The starting design is a nanobody (VHH) directed at the bacterial cation tolerance protein CutA. All structures and binding outcomes here are computational predictions, and none has been measured. Residues are numbered sequentially along each chain, not by an antibody scheme.

Target sequence: MEDQAIVVLVTAPDMETGREIGRILVEKKLAACANVISPVNSLFTWEGKINDEQEVLLIIKSRLSIFQDRLLPAILELHPYQVPEVLALPVLVGNPAYLEWIAESTAGEL

Starting nanobody sequence: QVQLVESGGGLVQAGGSLRLSCAASGFTISGRPVHWYRQAPGKEREWVAAIYKSGTTTHYADSVKGRFTISRDNAKNTVYLQMNSLKPEDTAVYYCNVYVNPSPFPAKIYWGQGTQVTVSS

Folding the sequences together gives this model.
């Protein structure tokens, strides 16, 4: 069974929030794994100024087939930002055993 | 000015109930995740419960599942923590927090001052 593995990048305000989101997603089988990386410096322009904020980055391993209807809505529900950064990237190739584990770990649960 | 004020704490006997309030001012609580934490003397702050953006998704620490219920009343701009079947180990100062931002970008965390809950055996 071939389903596109994806890596989903999500920024969160702090480690506690990132770990909470990651834990819930794994518990609900919406993600096989979530790495939480800190610190991350987020540089952006807003209202004419360069902002420099410390955040954390989640690297979420999941499947494309559940992204729009299950994974994305769950992230949006849990996330404290009104418009959170949630970007899915396809996994072009990978360790086959790891890819199989991603699929098994996110296999449907009603 | 963004502010959270907890209330509803007090002294109660084991097995009793209390309802804590987390009242928000300076922003709208609707559509924002809110978390309750507690801290007992000499211990680190521990997470207790969360209510998420929809108000229907909730999450609880294992130690309070089945006894505590978090809810939100958007008309009163307030989040509640209903605590039933209280035990002496629930004794702590209870705090709520929220993230608030003026834009969709990174938000600041705000905490209330805390409300004391004391459960006597």
């Amino acid at each position: 069974m071939e389903d596109q593995a994806i890596v989903v990048l999500v920024t969160a305000p702090d480690m506690e929030t990132g770990r909470e989101i990651g834990r819930i997603l794994v518990e609900k089988k919406l993600a096989a794994c979530a790495n939480v990386i800190s610190p991350v410096n987020s540089l952006f322009t807003w209202e004419g100024k360069i902002n420099d904020e410390q955040e954390v980055l989640l690297i979420i391993k999941s499947r494309l087939s559940i992204f729009q209807d299950r994974l994305l809505p769950a992230i949006l529900e849990l996330h404290p930002y009104q418009v959170p950064e949630v970007l899915a990237l396809p996994v072009l190739v990978g360790n086959p055993a790891y890819l199989e584990w991603i699929a098994e770990s996110t296999a449907g649960e009603l | 000015q963004v502010q959270l004020v907890e209330s509803g704490g007090g002294l109660v006997q084991a097995g009793g109930s209390l309802r804590l309030s987390c009242a928000a001012s300076g922003f709208t609580i609707s559509g924002r995740p809110v978390h309750w934490y507690r801290q007992a003397p000499g211990k680190e702050r521990e997470w207790v419960a969360a209510i998420y953006k929809s108000g229907t998704t909730t999450h609880y620490a294992d130690s309070v599942k089945g006894r505590f219920t978090i809810s939100r009343d958007n008309a009163k701009n307030t989040v509640y923590l209903q605590m039933n079947s209280l035990k002496p180990e629930d004794t702590a100062v209870y705090y709520c927090n929220v993230y608030v931002n003026p834009s969709p970008f990174p938000a600041k965390i705000y905490w209330g001052q805390g409300t004391q809950v004391t459960v006597s055996s």

The nanobody's CDR2 sits against the target's helices. Its Tyr52 hydrogen-bonds to target Glu20, Ser54 and Thr57 bond to target Glu77, and Lys53 bonds to the target backbone at Leu76, His79 and Tyr81. From CDR1, His35 also engages target Glu20, while Pro33 rests on target Pro80. In CDR3, Tyr99 lies against target Pro13 and Pro80, and residues 103 to 107 cover a patch that includes target Phe44, Trp46, Tyr81 and Val83. Each variant edits the nanobody and is compared with the working design, the best so far.

Once Y52V, N101R and P104E are in the sequence, predicted affinity is far lower. No reliable pose emerges. Valine lacks the hydroxyl that Tyr52 offered target Glu20, and glutamate puts a charge where Pro104 met target Trp46 and Val83. Either could be costly, whereas Asn101 only grazed the target.

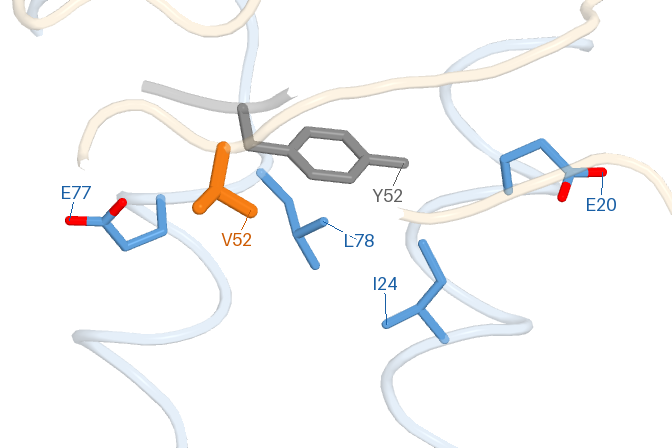
Y52V near target Glu20, Glu77 and Leu78, with the old side chain gray, the new one orange and target residues blue. Dashes in these pictures mark polar contacts in a single prediction; the text counts only contacts that most of the models share.

With S54D and S103R, predicted binding holds about level. Arg103 keeps the contact with target Trp46, adds Phe44 and forms a salt bridge to Glu53. Asp54, however, puts a negative charge beside target Glu77, to which both its own side chain and binder Thr57 no longer hydrogen-bond. Gain and loss may cancel, and the starting design is retained.

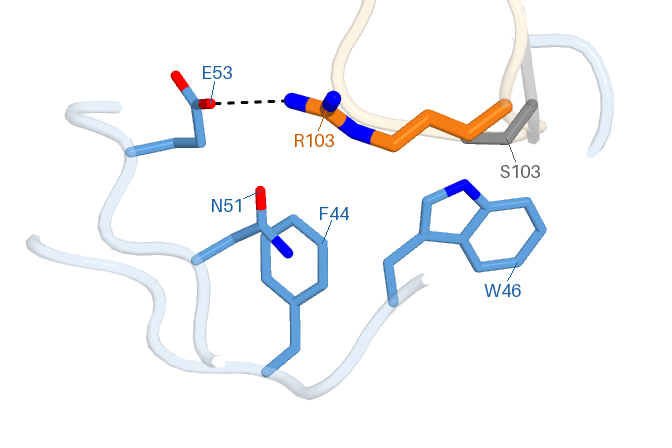
S103R with target Phe44, Trp46 and Glu53.

The P33T and Y52R variant's engagement with the target likely fades sharply. Its placement is too uncertain to read new contacts. Arginine could in principle pair with target Glu20, but it gives up the ring that lay against target Glu77 and Leu78, while threonine makes the contact with target Pro80 more polar.

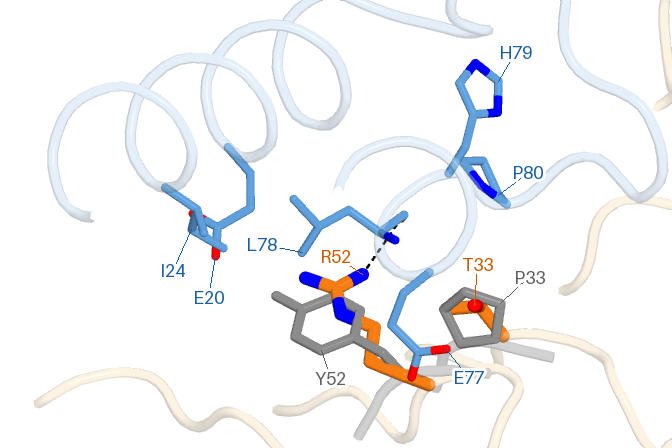
Y52R and P33T with target Glu20, Leu78 and Pro80.

Once K53R and Y99Q are present, expected affinity drops steeply. The complex cannot be modelled with confidence. Arginine preserves the charge of Lys53, but its broad, flat tip may not fit the target backbone around His79. Glutamine removes the ring that Tyr99 set against the target's prolines.

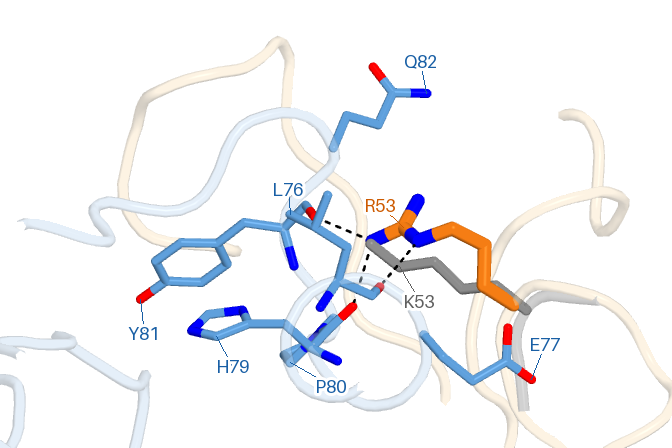
K53R with target Leu76, His79 and Tyr81.

For Y52W, S54G and H59Y together, modelled binding is much worse. No dependable pose remains. Tryptophan is bulkier than Tyr52 and lacks its hydroxyl, glycine loses the side-chain bond to target Glu77, and tyrosine enlarges the residue touching target Ile24. Their effects cannot be separated.

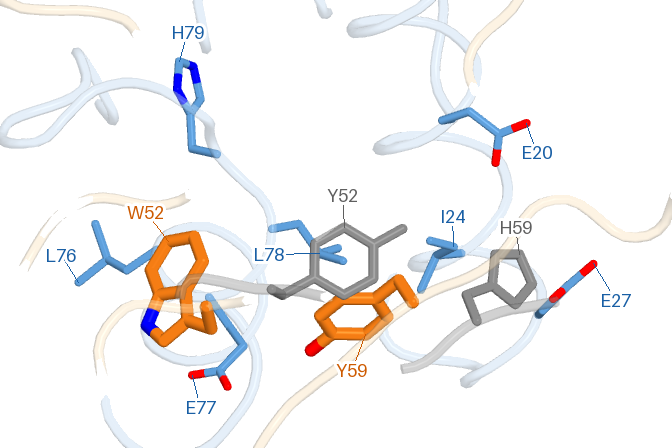
Y52W and H59Y with target Glu20, Ile24 and Leu78.

The P33A and Y99K variant likely engages the target far more weakly. The model finds no convincing placement. Both original residues touched target Pro80, and a small alanine and a flexible lysine plausibly cover it poorly, even though lysine's charge might suit target Asp14.

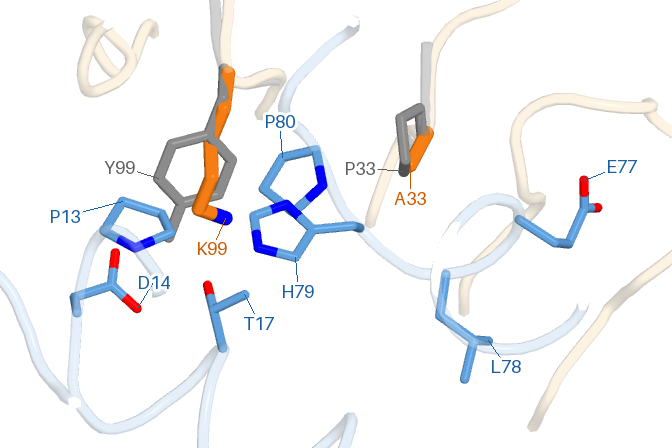
Y99K and P33A with target Pro13, Asp14 and Pro80.

Once P106R and A107S are introduced, predicted affinity is higher. Pro106 lay against target Glu53 and Glu55 without offering a countercharge. Arg106 forms a salt bridge to Glu53 while still touching target Phe44, a plausible source of the gain. Ser107 keeps alanine's contact with target Tyr81, and binder Asn101 and Pro104 gain hydrogen bonds to the target backbone at Pro80 and Gln82, respectively. This variant becomes the working design.

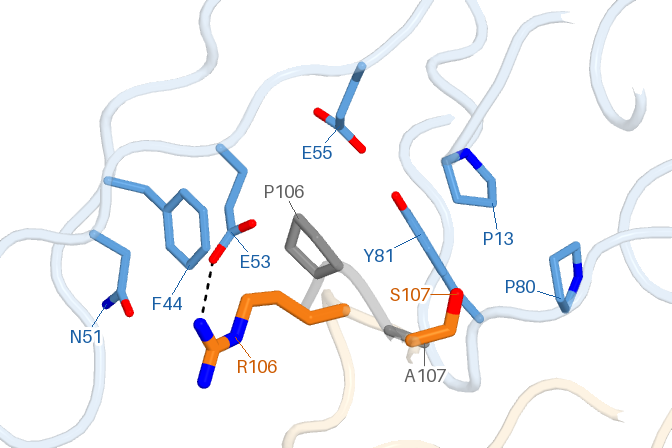
P106R and A107S with target Phe44, Glu53, Glu55 and Tyr81.

With Y52N and F105H, computed binding worsens greatly. The pose becomes unreliable. Asparagine is probably too short to span target Glu20, Ile24 and Leu78 as Tyr52 does, and histidine is a more polar partner than Phe105 for target Trp46 and Val83.

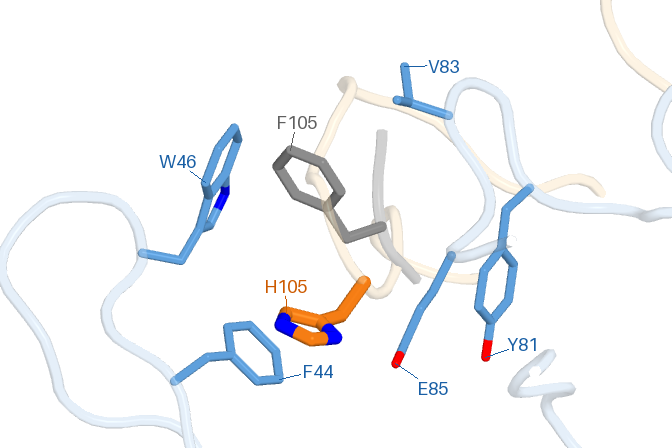
F105H with target Phe44, Trp46 and Val83.

The S54G and N101V variant's engagement likely falls a long way. No trustworthy complex is obtained. Each edit removes a hydrogen-bonding side chain: Ser54 bonded to target Glu77, and Asn101 to the backbone of target Pro80. Glycine may also loosen CDR2.

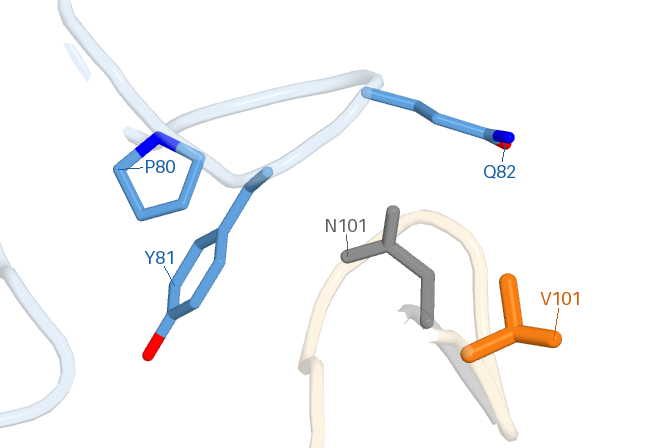
N101V with target Pro80, Tyr81 and Gln82.

Once S54R, P104F and F105K are in place, predicted affinity is lower. Lys105 forms salt bridges to target Glu55 and Glu85 but abandons Trp46 and Val83. Phe104 still touches that hydrophobic pair, yet loses proline's backbone bonds to target Gln82 and Val83. Arg54 makes no salt bridge with target Glu77 and lacks serine's side-chain bond. The new charge pairs apparently fail to repay these losses.

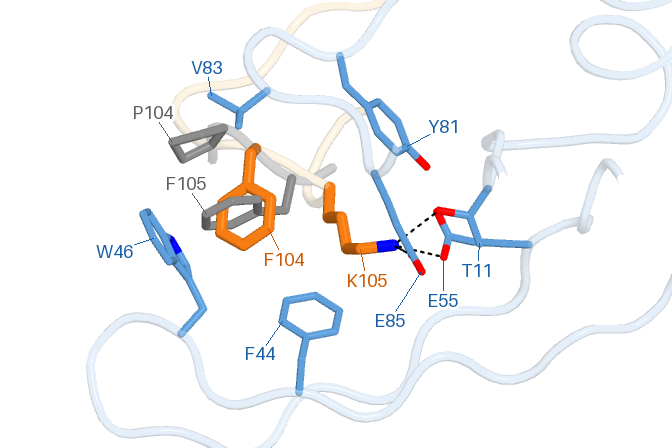
F105K and P104F with target Trp46, Glu55, Val83 and Glu85.

For K53E and Y99H, modelled binding deteriorates severely. The nanobody has no well-defined position. Glutamate cannot donate the hydrogen bonds that Lys53 gave the target backbone, and it brings a like charge toward target Glu77. Histidine offers the target's prolines a smaller, more polar ring than Tyr99 did.

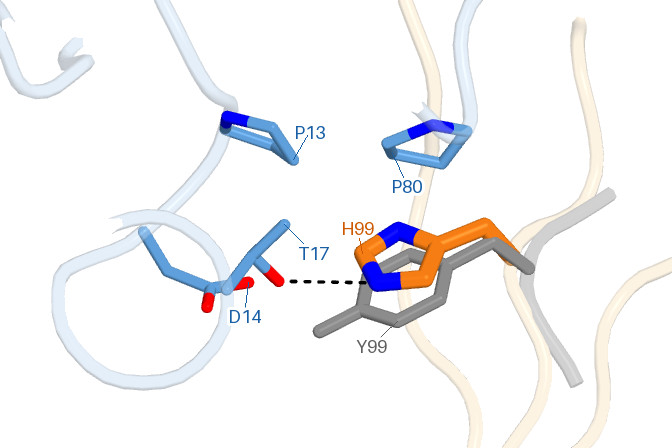
Y99H with target Pro13, Asp14, Thr17 and Pro80.

The Y52W and Y99V variant's hold on the target likely weakens greatly. Again the pose is uncertain. The edits replace tyrosines that combined packing with hydrogen bonding, to target Glu20 from position 52 and to target Asp14 and Thr17 from position 99. Tryptophan may crowd the first site, and valine may underfill the second.

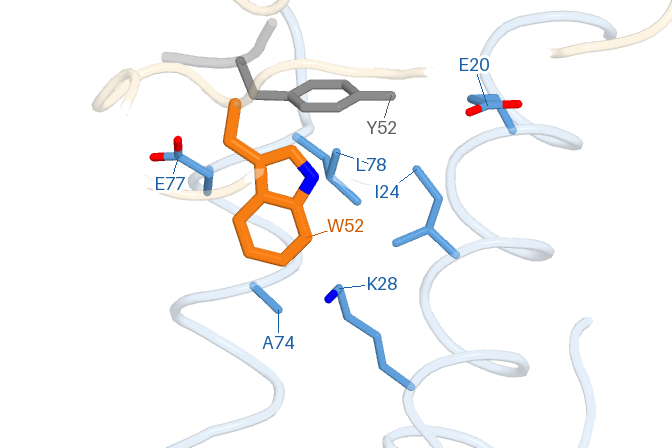
Y52W with target Glu20, Ile24, Glu77 and Leu78.

Once P33I, V34A and K108E are in the sequence, expected affinity is higher. Ile33 extends proline's contact with target Pro80 to His79, suggesting that a larger aliphatic side chain fills this spot better. Positions 34 and 108 make no persistent target contact before or after, so any contribution from them is probably indirect. Binder Tyr99 loses its contact with target Pro13 and its bond to Asp14, but the variant becomes the working design.

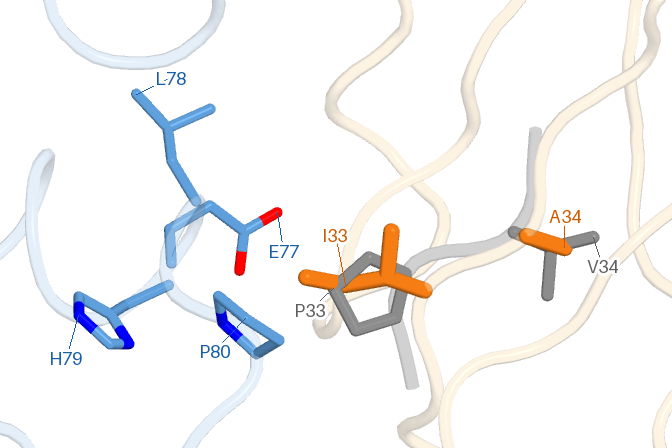
P33I and V34A with target Leu78, His79 and Pro80.

With Y52R, F105Q and S107T, predicted binding is far worse. Arg52 does form a salt bridge to target Glu20, but the contact with Ile24 disappears, as does the bond from binder His35 to that glutamate. Gln105 leaves target Phe44 and Trp46 for Tyr81 and the Val83 backbone, while Thr107 adds a contact with target Pro13. Losing both aromatic rings likely outweighs the additions.

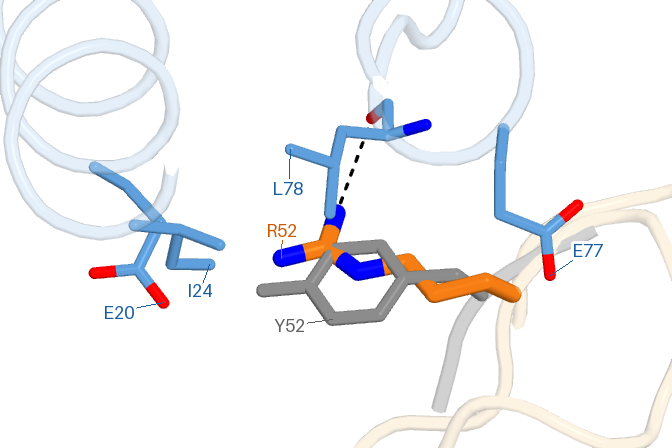
Y52R with target Glu20, Ile24, Glu77 and Leu78.

The Y99W and P102R variant's engagement likely intensifies. Trp99 gives up tyrosine's hydrogen bond to target Thr17 but spans both Pro13 and Pro80. Arg102 forms a salt bridge to target Glu53, where proline had no lasting contact. Binder Arg106 now also pairs with target Glu55, and Ser107 bonds to the target Pro80 backbone. Broader packing and charge pairing may both help, and the edits are carried into the working design.

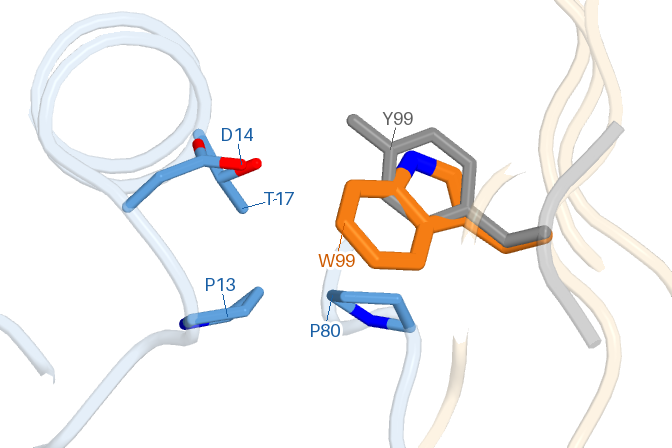
Y99W with target Pro13, Asp14, Thr17 and Pro80.

Once H35S and K53F are added, predicted affinity is much lower. Ser35 no longer reaches target Glu20. Phe53 stays against target Glu77 and gains a backbone bond to it, but its ring cannot replace lysine's hydrogen bonds to the target backbone at Leu76, His79 and Tyr81. The loss of these polar anchors probably explains the decline.

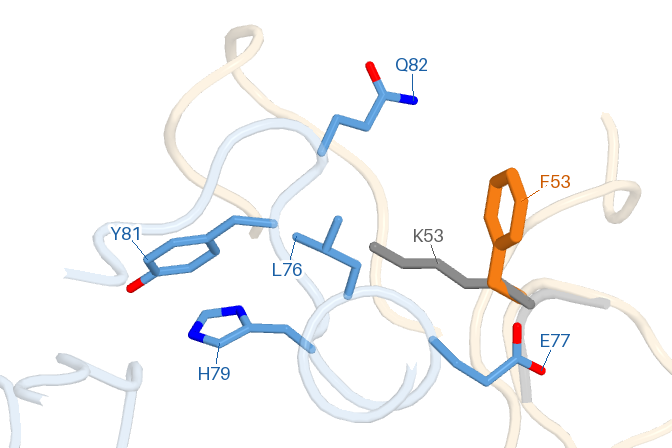
K53F with target Leu76, Glu77, His79 and Tyr81.

For G55K and W99V, computed binding worsens substantially. Lys55, like glycine, only brushes target Glu77. Val99 retains target Pro80 but loses Pro13, and binder Ile33 slips off target Leu78 and His79. This suggests that a large ring at position 99 helps seat neighboring loops, although replacing glycine could also strain CDR2.

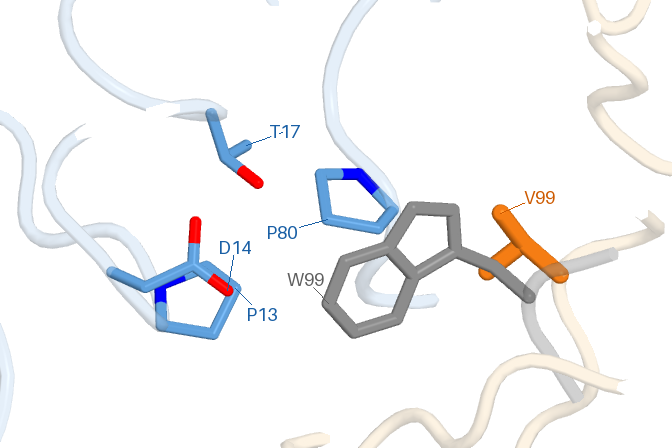
W99V with target Pro13, Asp14, Thr17 and Pro80.

The best design overall carries P33I, V34A, Y99W, P102R, P106R, A107S and K108E. Its predicted binding is far better than that of the starting design, and its interface is modelled with confidence.

Final nanobody sequence: QVQLVESGGGLVQAGGSLRLSCAASGFTISGRIAHWYRQAPGKEREWVAAIYKSGTTTHYADSVKGRFTISRDNAKNTVYLQMNSLKPEDTAVYYCNVWVNRSPFRSEIYWGQGTQVTVSS

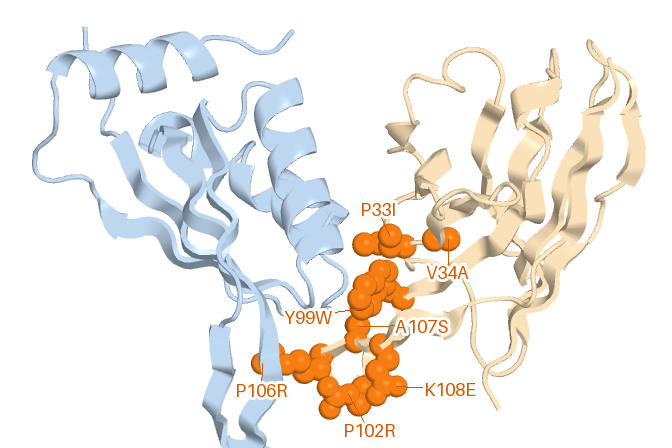
The whole final complex, with the target pale blue, the nanobody pale orange and side chains that differ from the start as orange spheres.

Because every variant combines edits, the preferences at individual positions remain inferences. At the target's helices, the predictions favor keeping binder His35 and Tyr52 on Glu20, Ser54 and Thr57 on Glu77, and Lys53 on the backbone from Leu76 to Tyr81. Around target Pro13 and Pro80 they favor substantial nonpolar surface, with isoleucine at binder position 33 and tryptophan or tyrosine at 99. Target Trp46 and Val83 are best served by binder Pro104 and Phe105, and the acidic Glu53 and Glu55 by arginines at binder positions 102 and 106.

The predictions argue against replacing Tyr52, Lys53 or Phe105, and against a smaller or charged side chain at binder position 99, since every variant with such an edit fares worse. Positive charge appears useful when it is added beside the target's acidic strand residues, and unfavorable when it displaces an aromatic ring already seated on the target.